# Designing a Minibinder against Flagellin N-methylase

The target is a flagellin N-methylase from Methanoregulaceae; the sequence shown may be one domain of it. The binder is a 64-residue minibinder that presents two helices and the loop between them.

The site poses a mixed chemical problem. Target residues Val14, Met15, Val18 and Val89 offer greasy surface, and Tyr36 and Tyr93 add aromatic rings. Charge surrounds them: Glu10, Glu92 and Glu113 are acidic, while Arg33, Arg107 and Arg110 are basic. A binder has to fill the nonpolar patches and still give the charges suitable partners.

Every structure and binding outcome below is computed, not measured.

Target sequence: MAYFCQQCGECCSVMGQVFSIIRQLDEFRFLFRNEYTGDTREVEVAPPLRRLFAESLIPAEWENPCPFLRRDQPLGLSFCTVHQTRPDVCREYQCWRVLVLDREGRRVARVMERRYLCLEDEGLRGKWEEFRESADGLEGEDWDRAVIGFFRGLGFRVCV

Starting binder sequence: NLSPKEMARKGLDRLMRIGDPDASLLIRMLTAYLMRNFGKEITEEEAKEIVVEEIKKRHPELFQ

Co-folded model of the target and the binder:
Amino acid sequence: MAYFCQQCGECCSVMGQVFSIIRQLDEFRFLFRNEYTGDTREVEVAPPLRRLFAESLIPAEWENPCPFLRRDQPLGLSFCTVHQTRPDVCREYQCWRVLVLDREGRRVARVMERRYLCLEDEGLRGKWEEFRESADGLEGEDWDRAVIGFFRGLGFRVCV
Amino acid sequence: NLSPKEMARKGLDRLMRIGDPDASLLIRMLTAYLMRNFGKEITEEEAKEIVVEEIKKRHPELFQ
Repeated sequence: MAYFCQQCGECCSVMGQVFSIIRQLDEFRFLFRNEYTGDTREVEVAPPLRRLFAESLIPAEWENPCPFLRRDQPLGLSFCTVHQTRPDVCREYQCWRVLVLDREGRRVARVMERRYLCLEDEGLRGKWEEFRESADGLEGEDWDRAVIGFFRGLGFRVCV
Repeated sequence: NLSPKEMARKGLDRLMRIGDPDASLLIRMLTAYLMRNFGKEITEEEAKEIVVEEIKKRHPELFQ
């Protein structure tokens, strides 16, 4: 089953690495290029999101966000303001199955669709490798539950 | 400037920071990336071979 976007903003917060605005066509329409493939598409800020797009502050913790990503502070959600017209690649990237954060909100680890754990805090490598052996026989939800318990037991925040 | 292999590796590292990409998506994006930058020097098949080798070396789990 494919995961639905949880509007946490994590994936889109680094999409500035992939996309550039090449040209602004008018106030809310842009030519938007995938810098890897060269594909260029017209995108439009959806009318209900135009105020959010124009007026909201971009969170400082977003290192290189997609130019169209915005945070609605009252709702606590992040929005792709060009969602209807977004490039196909934005549909092909899946949301994290498991995201692990420290208390400062920095990424510690994430679980890819398979059983791959991308460990971003190398200081945890030893503990992770010991734990991974104990979880080796688990599959599916049991594996996920064990991994979540491991990181929560170490005091990390785990988003699912 | 970067060689095709160095460029593929750098692009791969950046793309792995985004979501949960599968091997097919990475191959398509990075092969196109190499062709845009080295298309007069290498064929698309050569670019794909470079990209697949880099992914297998650094993220072999994506081919499971």

The starting design is the first current lead. Each mutant is compared with the current lead, and a swap is carried forward only when it replaces that lead.

## 1. M29E

The M29E mutant is predicted to bind the target far worse, so the current lead stays. Met29 sits in the binder's second helix, where it packs against target Tyr36 and Val89. With Glu29 the model gives no trustworthy placement, so there are no new contacts to read. A likely reason is that a negative charge is a poor replacement for a flexible, nonpolar side chain on this greasy surface.

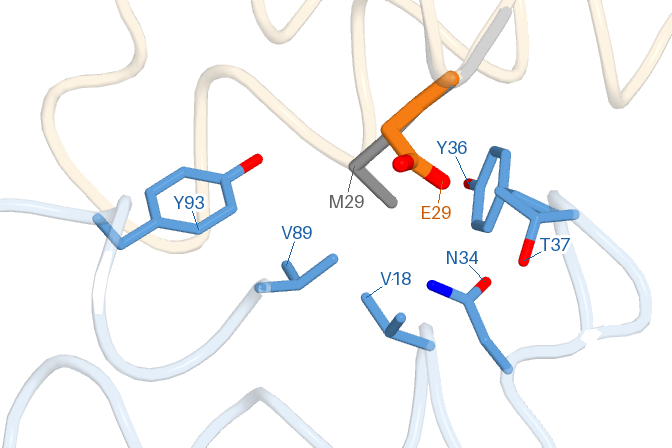
Close-up of M29E laid onto the earlier design's pose, with the old side chain gray, the new one orange, and target residues Val18, Asn34, Tyr36, Thr37, Val89 and Tyr93 blue. These views use one predicted model apiece and draw its polar contacts as dashes; some don't hold up in repeat predictions, and the text doesn't count them.

## 2. M16Y

The M16Y mutant, modelled in complex with the target, is seemingly a much weaker binder, and the lead is unchanged. Met16, in the binder's first helix, touches target Met112 with its side chain, while its backbone hydrogen-bonds to target Arg110. The mutant's pose is too uncertain to show what becomes of either contact. Perhaps the rigid, bulkier tyrosine ring cannot settle where the slim methionine did.

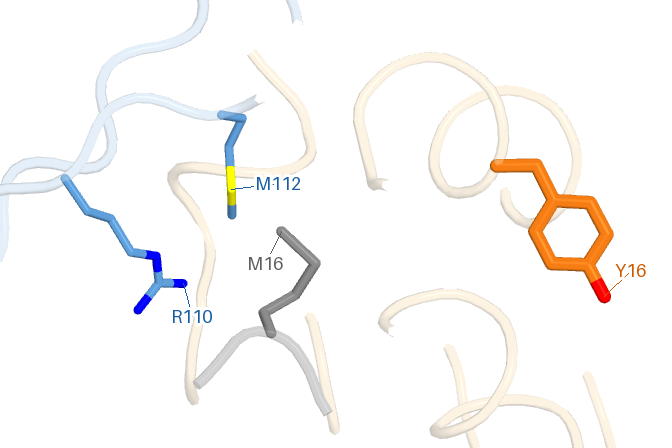
Close-up of M16Y laid onto the earlier design's pose, with target residues Arg110 and Met112.

## 3. M16E

Tried M16E at the same position; predicted binding to the target drops sharply, and the lead stays. One might hope that Glu16 would pair with target Arg110, but the model offers no reliable pose to support that. What the swap surely removes is the nonpolar side chain facing target Met112. Tyrosine and glutamate are very different replacements, yet both are predicted to fail, which suggests that methionine's own combination of flexibility and greasiness matters here.

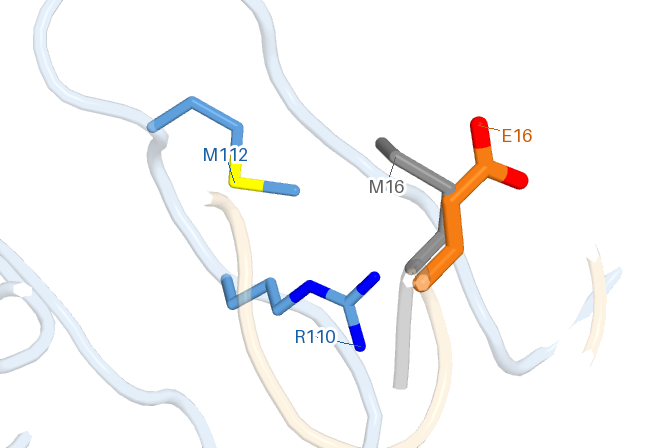
Close-up of M16E laid onto the earlier design's pose, with target residues Arg110 and Met112.

## 4. G11Y

The G11Y mutant is predicted to bind the target far worse, and the lead stays. Gly11 lies in the binder's first helix and only grazes target Tyr36. Tyr11 could in principle stack on that ring, but no dependable complex emerges from the model. Size is the plausible culprit: glycine has no side chain, so a large ring needs room that a close-fitting helix may not have.

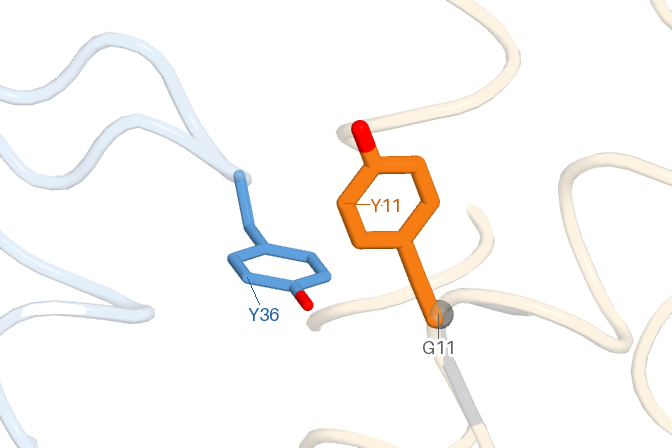
Close-up of G11Y laid onto the earlier design's pose, with target residue Tyr36.

## 5. R14T

The R14T mutant, modelled in complex with the target, is seemingly a much stronger binder, and it becomes the current lead. Arg14, in the first helix, packs on target Gln17 and reaches it with a backbone hydrogen bond. Thr14 still packs there, but now its side chain makes the hydrogen bond. Nearby, binder Arg17 adds a salt bridge to target Glu10. Some contacts vanish, including binder Pro21 on target Tyr93. A compact side chain may simply suit this spot better than a long, charged one.

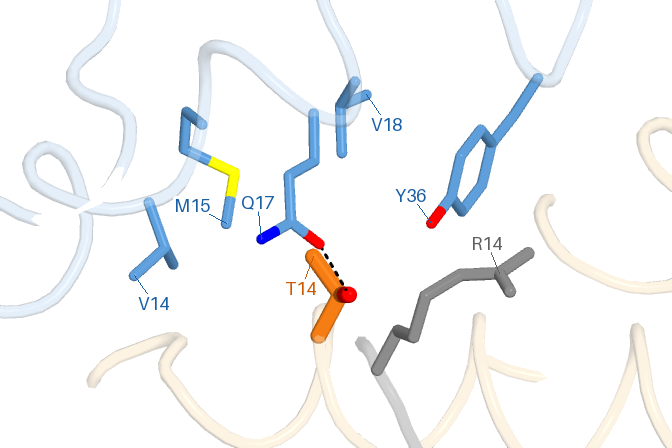
Close-up of R14T, with target residues Val14, Met15, Gln17, Val18 and Tyr36.

## 6. L62M

Tried L62M; predicted binding to the target drops, and the lead carrying Thr14 stays. Leu62 lies in the loop near the binder's C-terminus and packs on target Tyr116. Met62 loses that contact and makes only slight contact with target Glu113. The salt bridge from binder Arg17 to target Glu10 also disappears, although binder Ile18 and Pro21 pick up new packing. The lost leucine contact may contribute, but the changes elsewhere prevent a clean assignment.

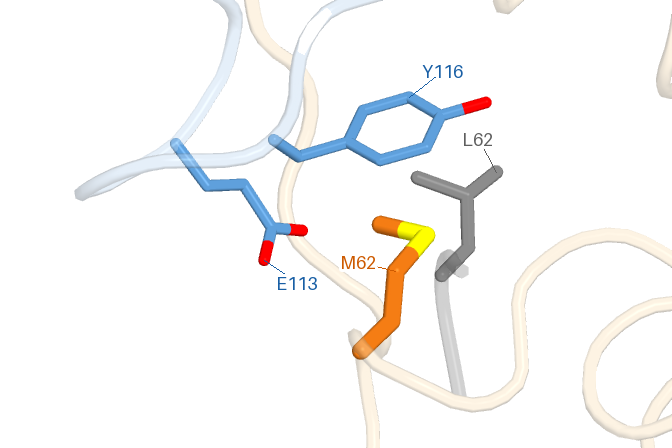
Close-up of L62M, with target residues Glu113 and Tyr116.

## 7. Y33T

The Y33T mutant is predicted to bind the target far worse, so the swap is dropped. Tyr33, in the second helix, packs on target Tyr36, and the two residues share a backbone-to-backbone hydrogen bond. Thr33 keeps both contacts and even adds a side-chain hydrogen bond to the backbone of Tyr36. The extra bond evidently does not compensate. The likely loss is the broad aromatic surface, which the small threonine cannot supply.

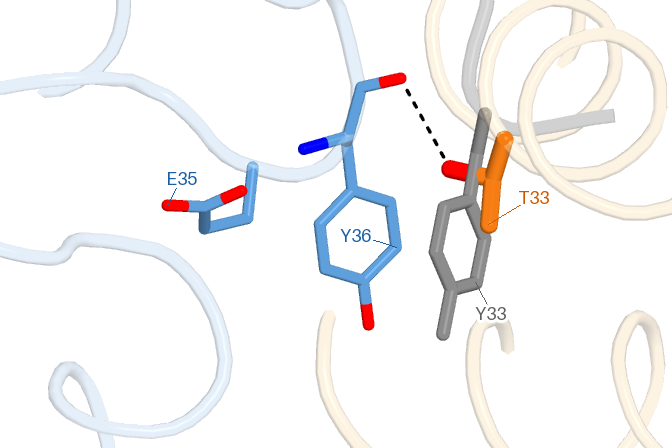
Close-up of Y33T, with target residues Glu35 and Tyr36.

## 8. I18A

The I18A mutant, modelled in complex with the target, is seemingly a much weaker binder, and the lead holds. Ile18 sits in the loop between the helices, packing on target Tyr93 while its backbone hydrogen-bonds to target Arg110. Ala18 still touches Tyr93 but loses the bond to Arg110, as does its neighbor Gly19. New contacts from binder Asp20 do not rescue the prediction. Alanine's smaller nonpolar surface probably anchors the loop less well.

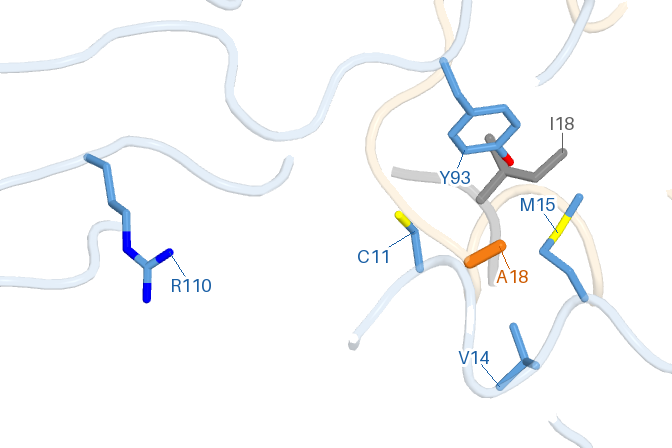
Close-up of I18A, with target residues Cys11, Val14, Met15, Tyr93 and Arg110.

## 9. L25I

Tried L25I; predicted binding to the target drops sharply, and the lead is kept. Leu25, in the second helix, packs on target Val89 and Tyr93. Ile25 holds on to Tyr93 but exchanges Val89 for Glu92. Further away, binder Arg17 loses its salt bridge to target Glu10. Leucine and isoleucine are equally greasy and equal in size, so the difference probably lies in shape: isoleucine branches closer to the backbone.

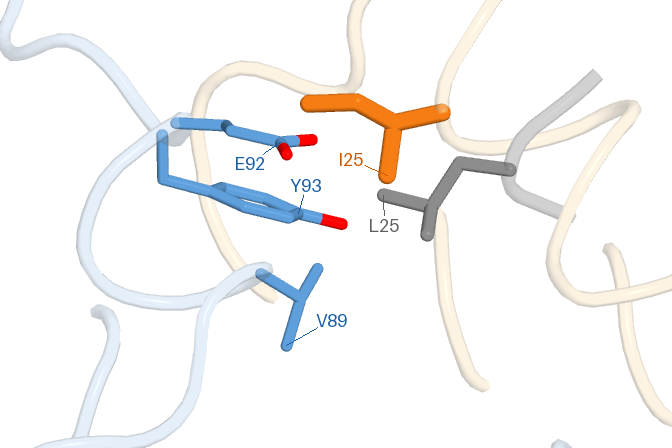
Close-up of L25I, with target residues Val89, Glu92 and Tyr93.

## 10. R17K

The R17K mutant is predicted to bind the target far worse, and the lead stays. Arg17, in the first helix, forms salt bridges with target Glu10 and Glu63, packs on Val14 and Arg107, and hydrogen-bonds to Arg107 through its backbone. Lys17 keeps only the Val14 packing, and the whole binder shifts on the target. Lysine has the same charge, so charge alone is apparently not enough; the missing salt bridges are a reasonable explanation.

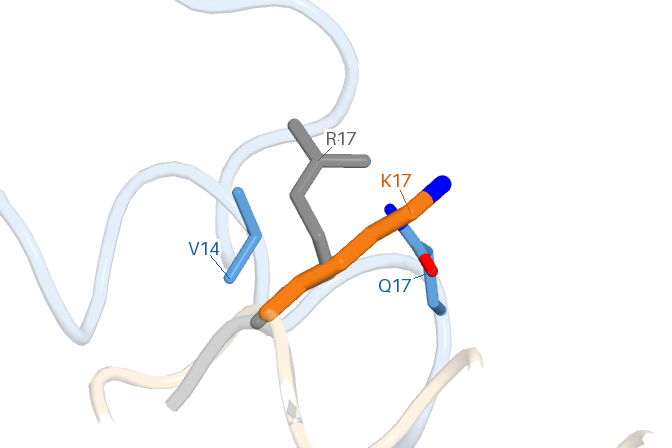
Close-up of R17K, with the old binder laid onto the new pose and target residues Val14 and Gln17.

## 11. Y33F

The Y33F mutant, modelled in complex with the target, is seemingly no different as a binder, so the current lead keeps Tyr33. The swap removes only the hydroxyl group. Phe33 still packs on target Tyr36 and still shares the backbone-to-backbone hydrogen bond with it. Set beside the threonine mutant, this suggests that the aromatic ring does the work at this position and the hydroxyl adds little.

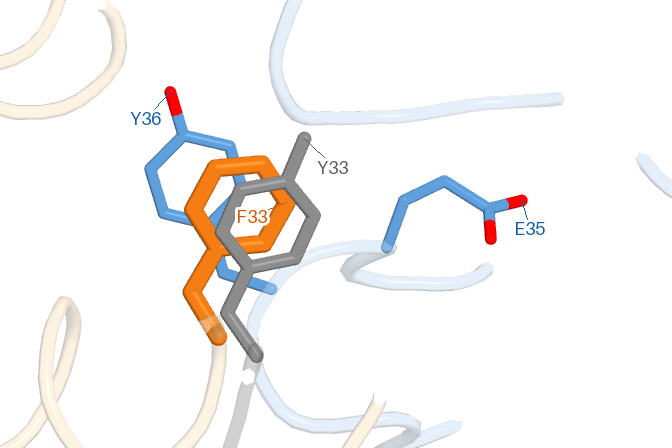
Close-up of Y33F, with target residues Glu35 and Tyr36.

## 12. R17A

Tried R17A; predicted binding to the target drops sharply, and the lead stays. Alanine removes both the charge and most of the length of Arg17. The salt bridges to target Glu10 and Glu63 go, leaving Ala17 with a faint touch on target Val14. Binder Ile18 and Pro21 gain packing, but several backbone hydrogen bonds to target Arg110 are lost. As with lysine, the loss of the salt bridges fits the outcome.

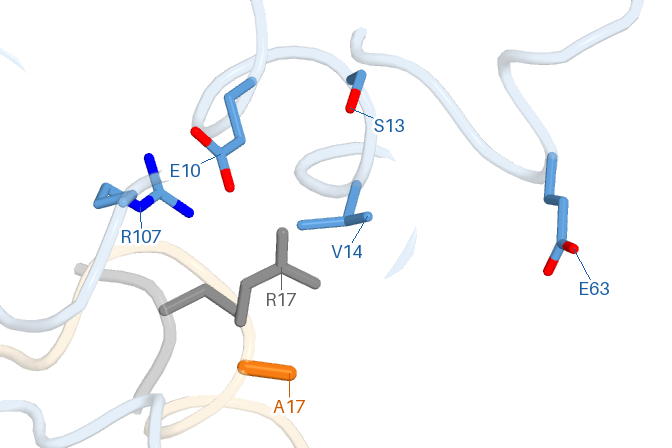
Close-up of R17A, with target residues Glu10, Ser13, Val14, Glu63 and Arg107.

## 13. T14W

The T14W mutant is predicted to bind the target far worse, so Thr14 remains in the lead. Trp14 makes more local contacts than threonine does: it packs on target Val14, Gln17 and Asn64, and its side chain hydrogen-bonds to the backbone of Val14. Elsewhere, however, binder Arg17 loses its salt bridge to target Glu10, and Met16 loses its backbone bond to Arg110. Tryptophan's bulk may gain contacts here at the expense of its neighbors.

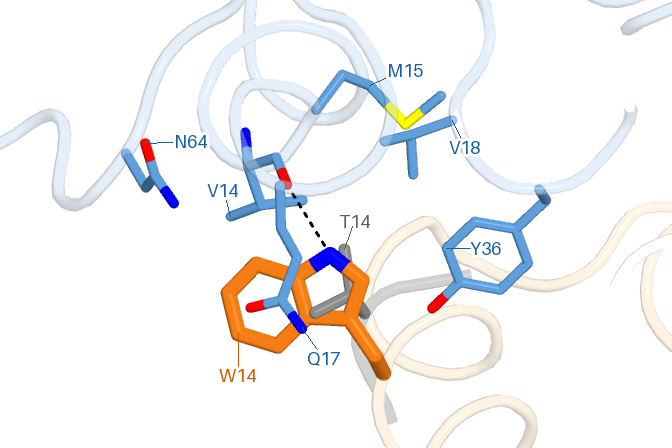
Close-up of T14W, with target residues Val14, Met15, Gln17, Val18, Tyr36 and Asn64.

## 14. L25M

The L25M mutant, modelled in complex with the target, is seemingly no different as a binder, and the lead keeps Leu25. Met25 packs on target Val89 and Tyr93, just as leucine does, and binder Ile18 gains a contact with target Met15. Methionine is nonpolar and, unlike isoleucine, does not branch next to the backbone. That probably lets it fill the same space.

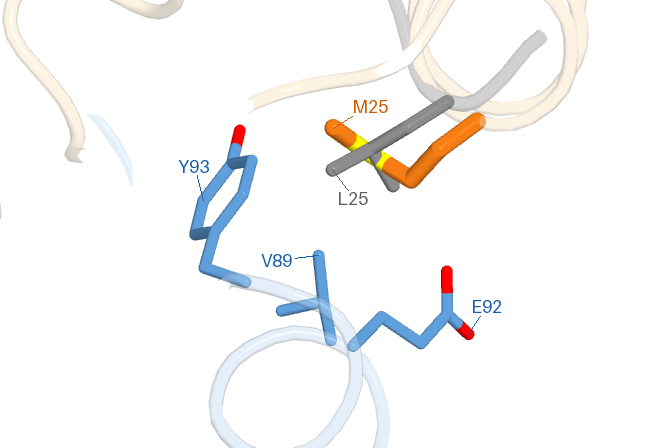
Close-up of L25M, with target residues Val89, Glu92 and Tyr93.

## 15. R17Q

Tried R17Q; predicted binding to the target drops sharply, and the lead is unchanged. Gln17 is polar but uncharged. It keeps the packing on target Val14 and loses both salt bridges, to Glu10 and Glu63. Binder Asp20 gains a salt bridge with target Arg110, yet the prediction remains poor. Lysine, alanine and glutamine all lack arginine's salt bridges in these models, and all three are predicted to be far weaker.

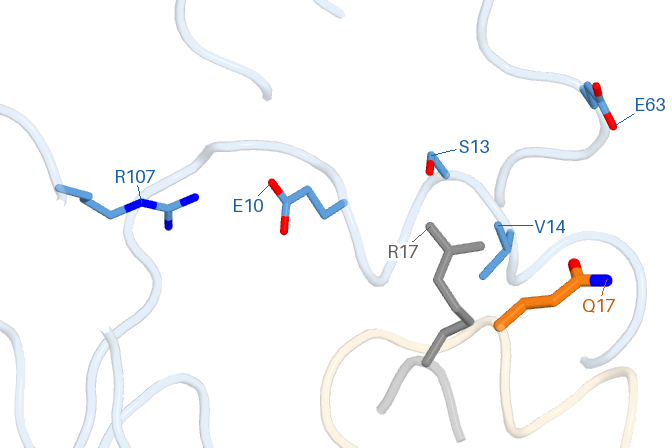
Close-up of R17Q, with target residues Glu10, Ser13, Val14, Glu63 and Arg107.

## 16. A32S

The A32S mutant is predicted to bind the target worse, so Ala32 stays. This second-helix residue packs on target Thr37, and Ser32 does the same, so the local contacts do not explain the decline. At a distance, binder Arg17 loses its salt bridge to target Glu10, while Ile18 and Pro21 gain packing. One possibility is that the added hydroxyl is unwelcome in a snug, nonpolar spot, but the evidence is thin.

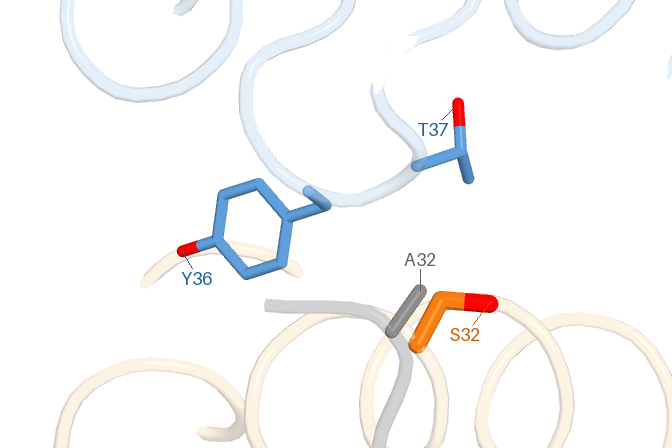
Close-up of A32S, with target residues Tyr36 and Thr37.

## 17. L30F

The L30F mutant, modelled in complex with the target, is seemingly a much weaker binder, and the lead stays. Leu30, in the second helix, packs on target Tyr36. Phenylalanine is also nonpolar and could in principle meet that ring, but the model cannot place the mutant with confidence, so its contacts explain nothing. The larger, flatter side chain may not fit where leucine does.

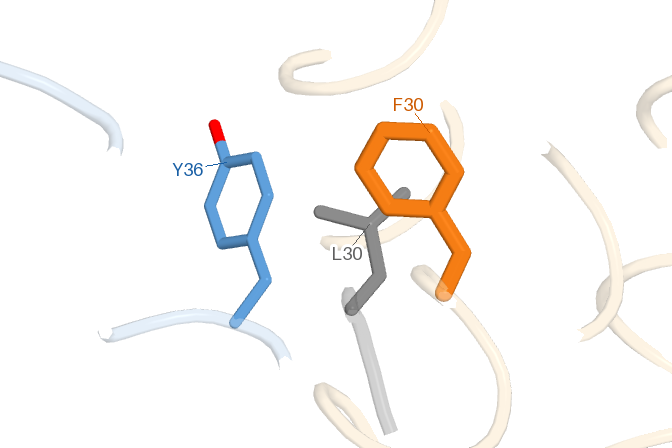
Close-up of L30F, with target residue Tyr36.

## 18. T14P

Tried T14P; predicted binding to the target rises, and the mutant becomes the current lead, with Pro14 replacing Thr14. Proline often disrupts helices, which makes this a bold swap in the first helix. Pro14 gives up threonine's hydrogen bond to target Gln17 but packs on Val14, Gln17 and Val18. Binder Lys10 and Gly11 gain backbone hydrogen bonds to target Gln17 and Tyr36, while three backbone bonds from the loop are lost. Proline's compact, nonpolar ring plausibly suits the greasy surface.

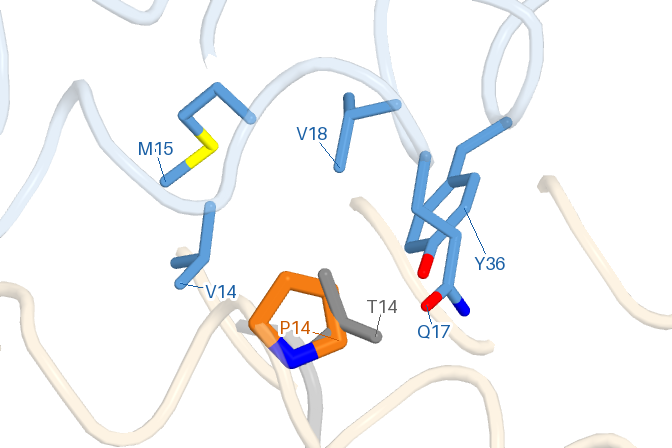
Close-up of T14P, with target residues Val14, Met15, Gln17, Val18 and Tyr36.

## The final design

The overall best is this last lead. It differs from the starting design only at position 14, now proline, and is predicted to bind far better than the start.

Final binder sequence: NLSPKEMARKGLDPLMRIGDPDASLLIRMLTAYLMRNFGKEITEEEAKEIVVEEIKKRHPELFQ

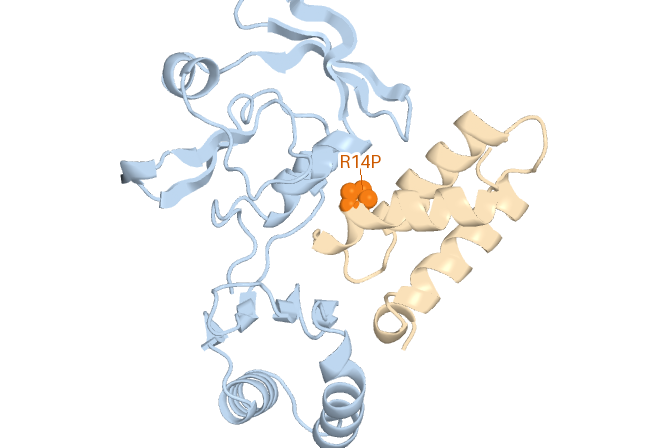
The whole final complex, with the target pale blue, the binder pale orange, and the side chain that differs from the start shown as orange spheres.

## What this target wants from a binder

The predictions favor a compact side chain at binder position 14, facing target Val14, Gln17 and Val18. Proline is preferred over threonine, and threonine over arginine; tryptophan is best avoided.

At position 17 they favor arginine, which can pair with target Glu10. Lysine, glutamine and alanine all fare far worse, so a positive charge alone is not a safe substitute.

Against target Tyr36, Val89 and Tyr93, the second helix needs well-shaped nonpolar groups. Position 33 wants an aromatic ring, with or without a hydroxyl. Position 25 accepts leucine or methionine but not isoleucine. Leucine at 30 and methionine at 29 are the safer choices, though only one replacement was tried at each. Alanine at 32 is mildly supported, for reasons that remain unclear.

In the first helix, the predictions favor keeping methionine at 16, near target Met112, and glycine at 11, close to Tyr36. In the loops, isoleucine at 18 and leucine at 62 are preferred over the single alternative tried at each.

Binder Arg28 and Arg36 form salt bridges with target Glu92 and Glu35 in the final model. They look worth keeping, but no swap tests them.

The broader lesson is to match shape as well as chemistry. An added contact does not guarantee a better prediction, especially when it costs a good contact elsewhere.